Scientist: The target is the putative bacterial HTH-type transcriptional regulator YbaQ: MADFNPIHPGEVLLEDFMRPMGLTRYALAKALGVTQVRIGEIVHGKRAISPDTALRLARYFGTSAEFWVNMQAAYELELARSTLGATIADQVSPRAA

The starting nanobody, numbered sequentially along its chain, is: ELQLVESGGGLVQAGGSLTVSCAASGDIRRILSMGWSRQAPGKERELVAEIRSDGKTYYADTVKGRFTISRDNAKNTLYLQMNSLKPEDTAMYYCAARIPTPNNIAQHWGQGTQVTVSG

Predicted structure:
Amino acid sequence: MADFNPIHPGEVLLEDFMRPMGLTRYALAKALGVTQVRIGEIVHGKRAISPDTALRLARYFGTSAEFWVNMQAAYELELARSTLGATIADQVSPRAA
Amino acid sequence: ELQLVESGGGLVQAGGSLTVSCAASGDIRRILSMGWSRQAPGKERELVAEIRSDGKTYYADTVKGRFTISRDNAKNTLYLQMNSLKPEDTAMYYCAARIPTPNNIAQHWGQGTQVTVSG
Repeated sequence: MADFNPIHPGEVLLEDFMRPMGLTRYALAKALGVTQVRIGEIVHGKRAISPDTALRLARYFGTSAEFWVNMQAAYELELARSTLGATIADQVSPRAA
Repeated sequence: ELQLVESGGGLVQAGGSLTVSCAASGDIRRILSMGWSRQAPGKERELVAEIRSDGKTYYADTVKGRFTISRDNAKNTLYLQMNSLKPEDTAMYYCAARIPTPNNIAQHWGQGTQVTVSG
């Protein structure tokens, strides 16, 4: 995973689920019992997929909830590596054996 | 099963141009992104360029303005056009794709194609 830039799970939701199925933000929000604003923010990468949203997506699409949660965690970790990695390496040394 | 096959590598003079290709076959409907990484002798593998399913692209700073990534969805083929090549661009170039698994996103790699820039 370290070779590629982080992918926000909202991009995966929009491009690989909603668009191929013809689902609008409105239709998905209604099906999940959440606001259209929440879906809009997620697909534009402005809102994290919370465990609550992951469970709703998993039930609706037939995925695991882990699929969504793990994508979100991986996105956040890879973003942190690229933005904070050098600072952390400067501040923290590996524990000596 | 997803298969990635690179081609188009070779020897080129500094300042020249070369296009490498990656043909994707098998389970291609689930590809989230494709890209090119390279590895020079004695160096770590580095991401060169990436293209997402929505068409957005990324380029490493070392190749910006010189390299262009593109994808022909009708042929399921990824391209990297490399212009103004430098000896530092000499490396094995690997095609890669990201594909969802039940719990994660996995990377798949081709076997690579060698690009050698003589100067």

Colleague: All structures here are computed, and each substitution's effect is inferred from those predictions rather than measured.

Scientist: What does A106→V do in the binder's CDR3 loop?

Colleague: Predicted binding is essentially unchanged. Neither side chain makes lasting contact with the target. Elsewhere, binder S53 gains a hydrogen bond to target D16, while binder L32 loses contact with target V12. The starting design remains our reference, the best so far.

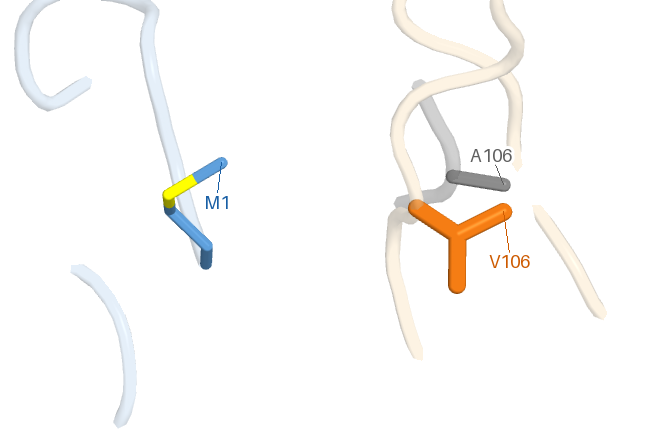
A106→V with target M1, showing the old side chain in gray, the new in orange and the target in blue. Only one of the repeated predictions is pictured each time, with dashes for its possible hydrogen bonds; only those that persist from model to model count as bonds in the text.

Scientist: And R98→Y, in the same loop?

Colleague: It is predicted to impair binding severely. The arginine lies against target F4 and I7 and hydrogen-bonds to the backbone of target N5. The mutant cannot be placed reliably, perhaps because a rigid ring cannot reproduce that combination of flexible stem and polar tip.

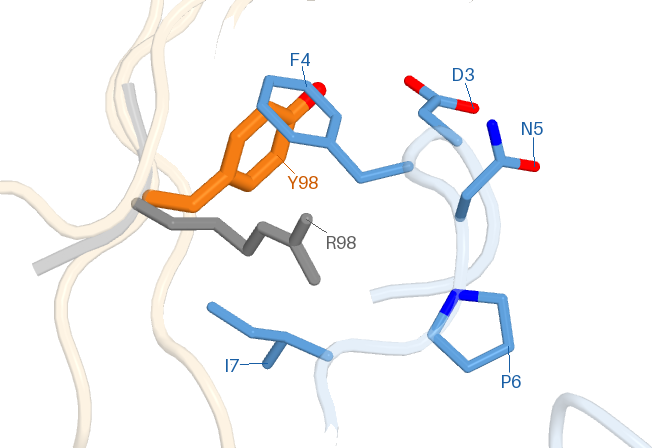
R98→Y overlaid on the reference pose, with target D3 through I7.

Scientist: What about I105→Y, further along CDR3?

Colleague: That is computed to be neutral. Isoleucine touches target M71, and tyrosine also reaches target I7 and A74. Binder N104 gains contact with target N70, while binder L32 loses target D16. The wider footprint brings no clear benefit, so isoleucine stays.

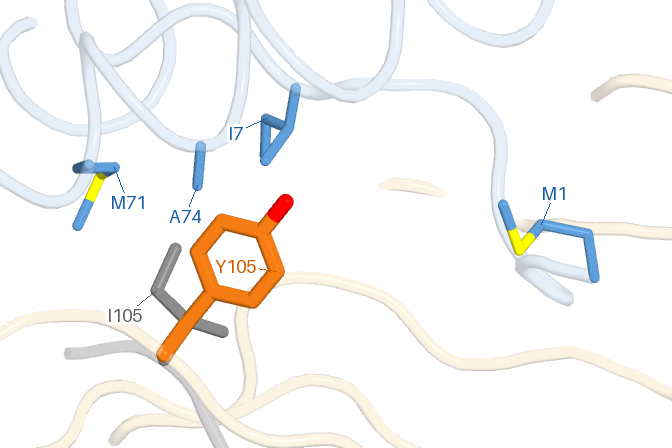
I105→Y with target M1, I7, M71 and A74.

Scientist: How does R52→L fare in CDR2?

Colleague: It is computed to be highly unfavorable. On the target, this arginine forms a salt bridge with E11, hydrogen-bonds to the N5 and P6 backbone, and rests on I7. Leucine can supply none of those polar interactions, which probably explains why no dependable binding mode emerges.

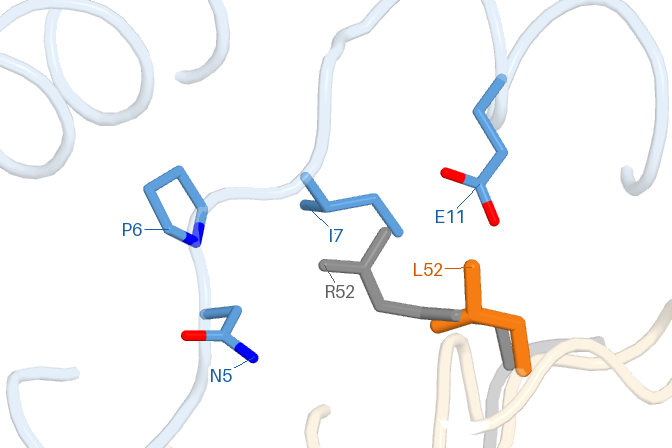
R52→L overlaid on the reference pose, with target N5, P6, I7 and E11.

Scientist: Back in CDR3, what happens with R98→W?

Colleague: Predicted binding is greatly impaired, and the mutant's placement is uncertain. Tryptophan, like tyrosine, could in principle cover target F4 and I7. Together, these mutants suggest that the site needs arginine's slender shape and its reach to the target N5 backbone.

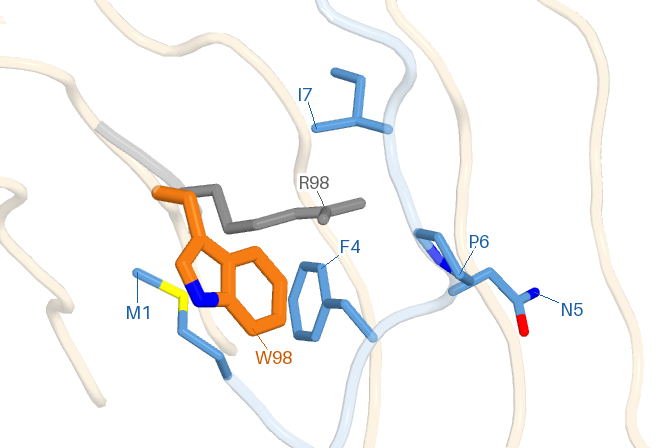
R98→W overlaid on the reference pose, with target M1 and F4 through I7.

Scientist: And S53→Y in CDR2?

Colleague: This substitution is computed to be unfavorable. Serine only grazes target E15 and D16. A bulky ring may fit poorly beside that acidic stretch of helix, though the modelled complex is too uncertain to confirm it.

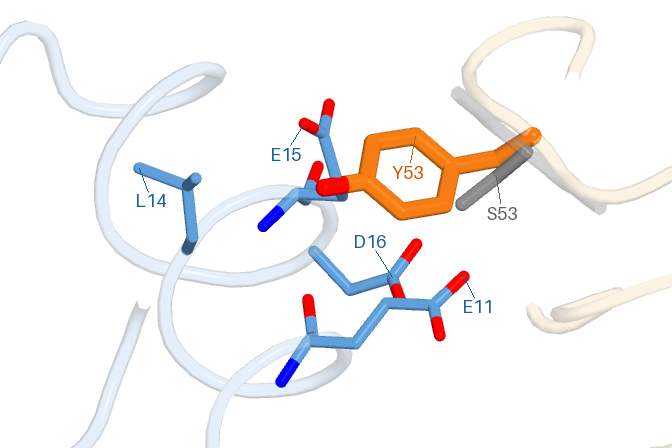
S53→Y overlaid on the reference pose, with target E11, L14, E15 and D16.

Scientist: What does A106→I do in CDR3?

Colleague: It leaves predicted binding about where it was. Like valine, isoleucine finds no stable partner, and binder L32 again loses contact with target V12. Extra hydrophobic bulk seems to have nothing to engage here.

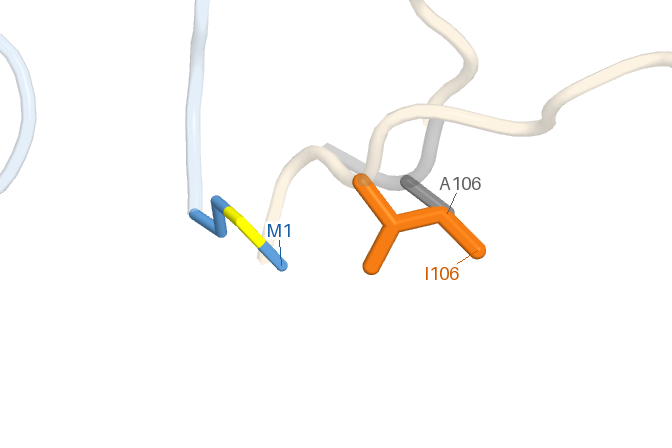
A106→I with target M1.

Scientist: How about Y58→F in CDR2?

Colleague: The computed effect is negligible. Both rings lean on target N5, so the tyrosine hydroxyl appears dispensable. The starting design is still the reference.

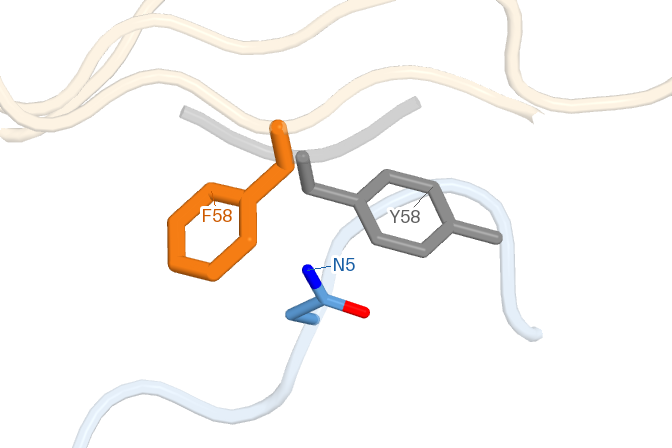
Y58→F with target N5.

Scientist: In CDR1, what comes of L32→V?

Colleague: It is predicted to improve binding, and this mutant becomes the reference. Leucine presses against target V12 and D16, whereas the shorter valine only brushes them and target I7. Binder S53 gains a hydrogen bond to target D16. Less bulk may suit that charged neighbor, but the same bond appears with A106→V without benefit, so it cannot be the whole explanation.

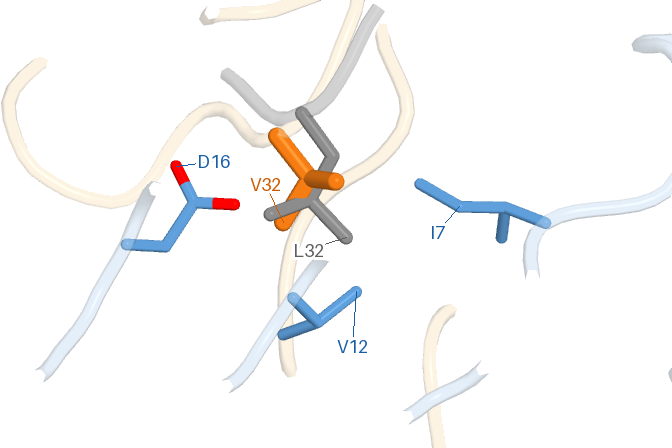
L32→V with target I7, V12 and D16.

Scientist: And E50→S in CDR2?

Colleague: Binding is predicted to be sharply impaired. Glutamate lies against target F4 and hydrogen-bonds to the target N5 backbone. Serine is presumably too short to do either, and the mutant has no convincing docked arrangement.

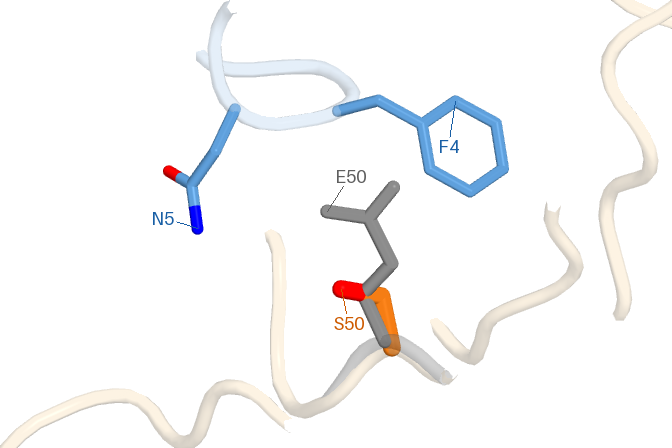
E50→S overlaid on the reference pose, with target F4 and N5.

Scientist: What about N103→Y in CDR3?

Colleague: No appreciable change is predicted, so asparagine stays. Either residue contacts target E66 and uses its own backbone to hydrogen-bond with target N70. A backbone bond needs no particular side chain, which may explain the tolerance.

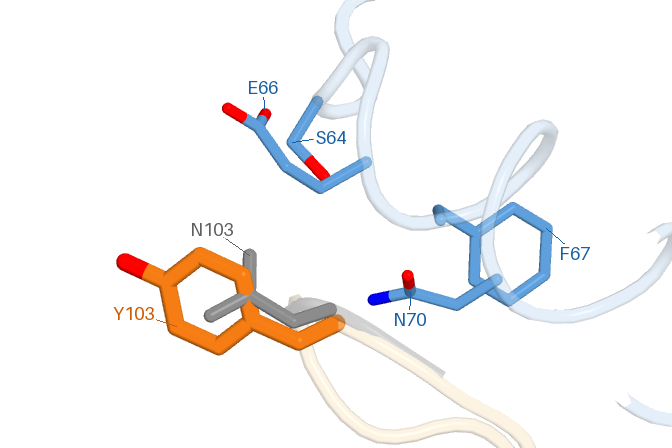
N103→Y with target S64, E66, F67 and N70.

Scientist: How does T101→G, in the same loop, turn out?

Colleague: It is computed to be favorable and joins V32 in the reference. Threonine and glycine both merely skim target F67, so the contacts do not explain the gain. Sitting between binder P100 and P102, glycine might allow a more comfortable backbone turn.

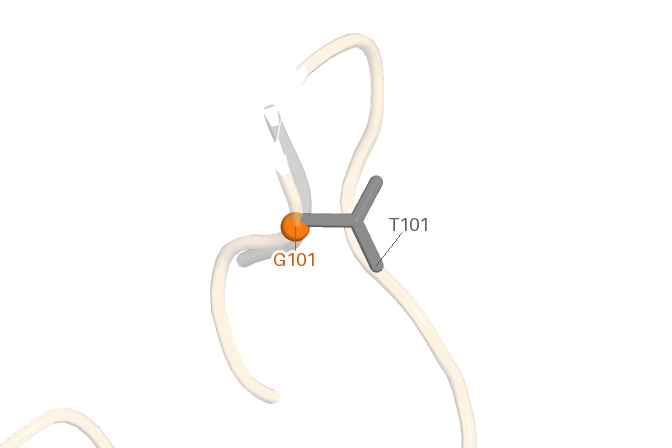
T101→G, with no target residue near enough to draw.

Scientist: What happens with S33→K in CDR1?

Colleague: That is computed to be strongly unfavorable. Serine has only glancing contact with target F4. A long, charged lysine might crowd the site or repel binder R52 and R98, but without a trustworthy structure of the mutant this is conjecture.

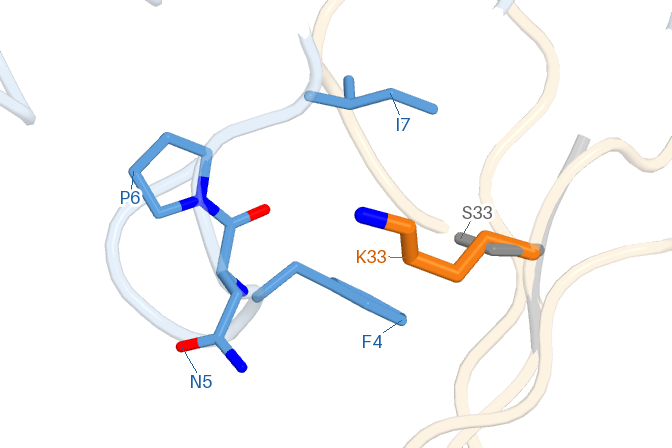
S33→K overlaid on the reference pose, with target F4 through I7.

Scientist: And I105→L in CDR3?

Colleague: Predicted binding improves, and leucine is carried into the reference. Both isomers nestle against target F67 and M71. Elsewhere, binder V32 gains packing with target V12, binder N104 meets target N70, and binder E50 adds a hydrogen bond to target N5, while binder N103 loses one to target S64. Since the larger tyrosine is neutral in the starting design, shape may matter more than size, with leucine's branching letting the surfaces settle together.

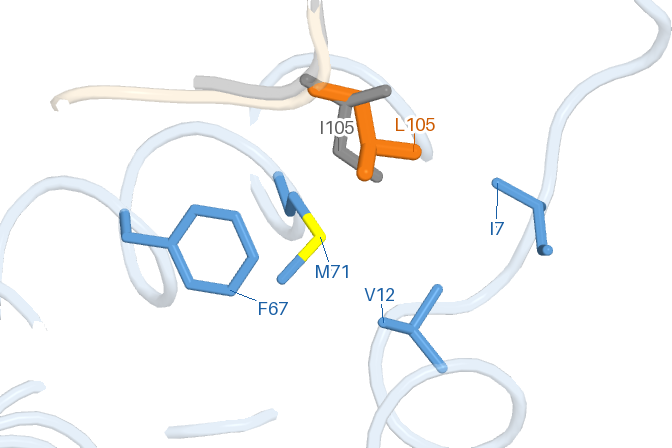
I105→L with target I7, V12, F67 and M71.

Scientist: What does Q107→E do, also in CDR3?

Colleague: It makes little difference to computed binding, and glutamine is retained. The two similarly shaped side chains both rest against target F4, a contact that seems indifferent to the added charge.

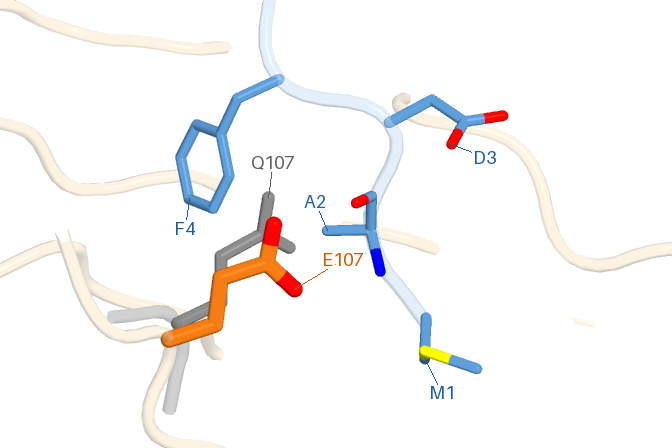
Q107→E with target M1 through F4.

Scientist: How about Y58→T in CDR2?

Colleague: The prediction is neutral, so the reference stands. In this background tyrosine scarcely reaches target N5, while threonine hydrogen-bonds to it. That bond may simply replace one with water, giving no net gain.

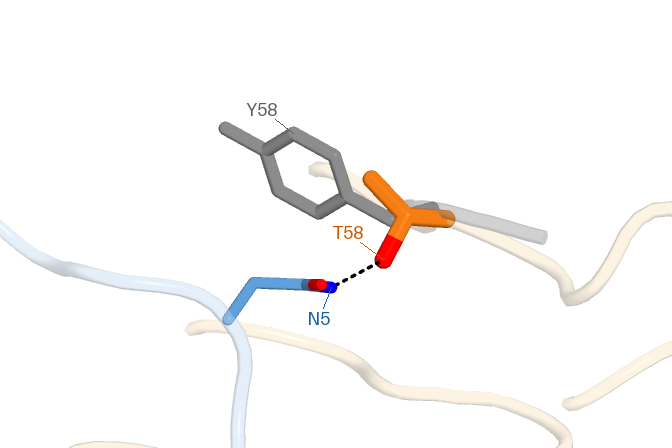
Y58→T with target N5.

Scientist: Which design comes out best overall?

Colleague: The one carrying L32→V/T101→G/I105→L. It is predicted to bind far better than the starting nanobody, although its modelled interface is only moderately certain.

Its sequence is: ELQLVESGGGLVQAGGSLTVSCAASGDIRRIVSMGWSRQAPGKERELVAEIRSDGKTYYADTVKGRFTISRDNAKNTLYLQMNSLKPEDTAMYYCAARIPGPNNLAQHWGQGTQVTVSG

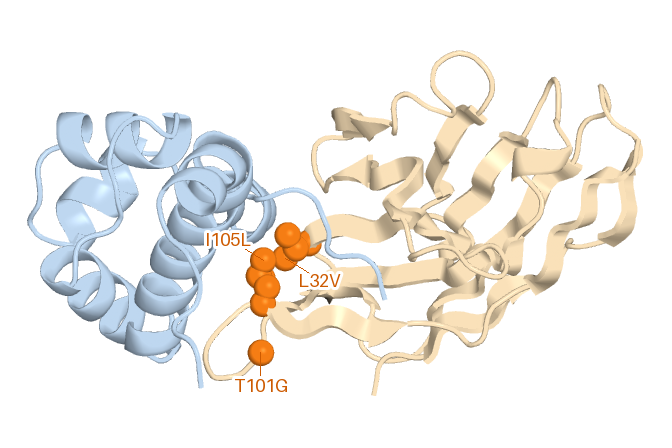
The final complex, with the target pale blue, the binder pale orange and the substituted side chains as orange spheres.

Scientist: So what does this target want from a binder?

Colleague: The predictions favor long, charged side chains that both cover the target's N-terminal segment, around F4 and I7, and hydrogen-bond to its backbone. Binder E50, R52 and R98 do this, with R52 also pairing with target E11. On the target's helices, they favor well-fitted aliphatic residues: binder L105 against F67 and M71, and a compact binder V32 beside V12 and D16. Glycine is preferred to threonine at binder position 101, possibly for loop geometry.

Binder positions 58, 103, 106 and 107 tolerate the substitutions tried without predicted gain. The changes to avoid are aromatic rings at 98, shorter uncharged replacements at 50 or 52, and bulky residues in place of the small serines at 33 and 53.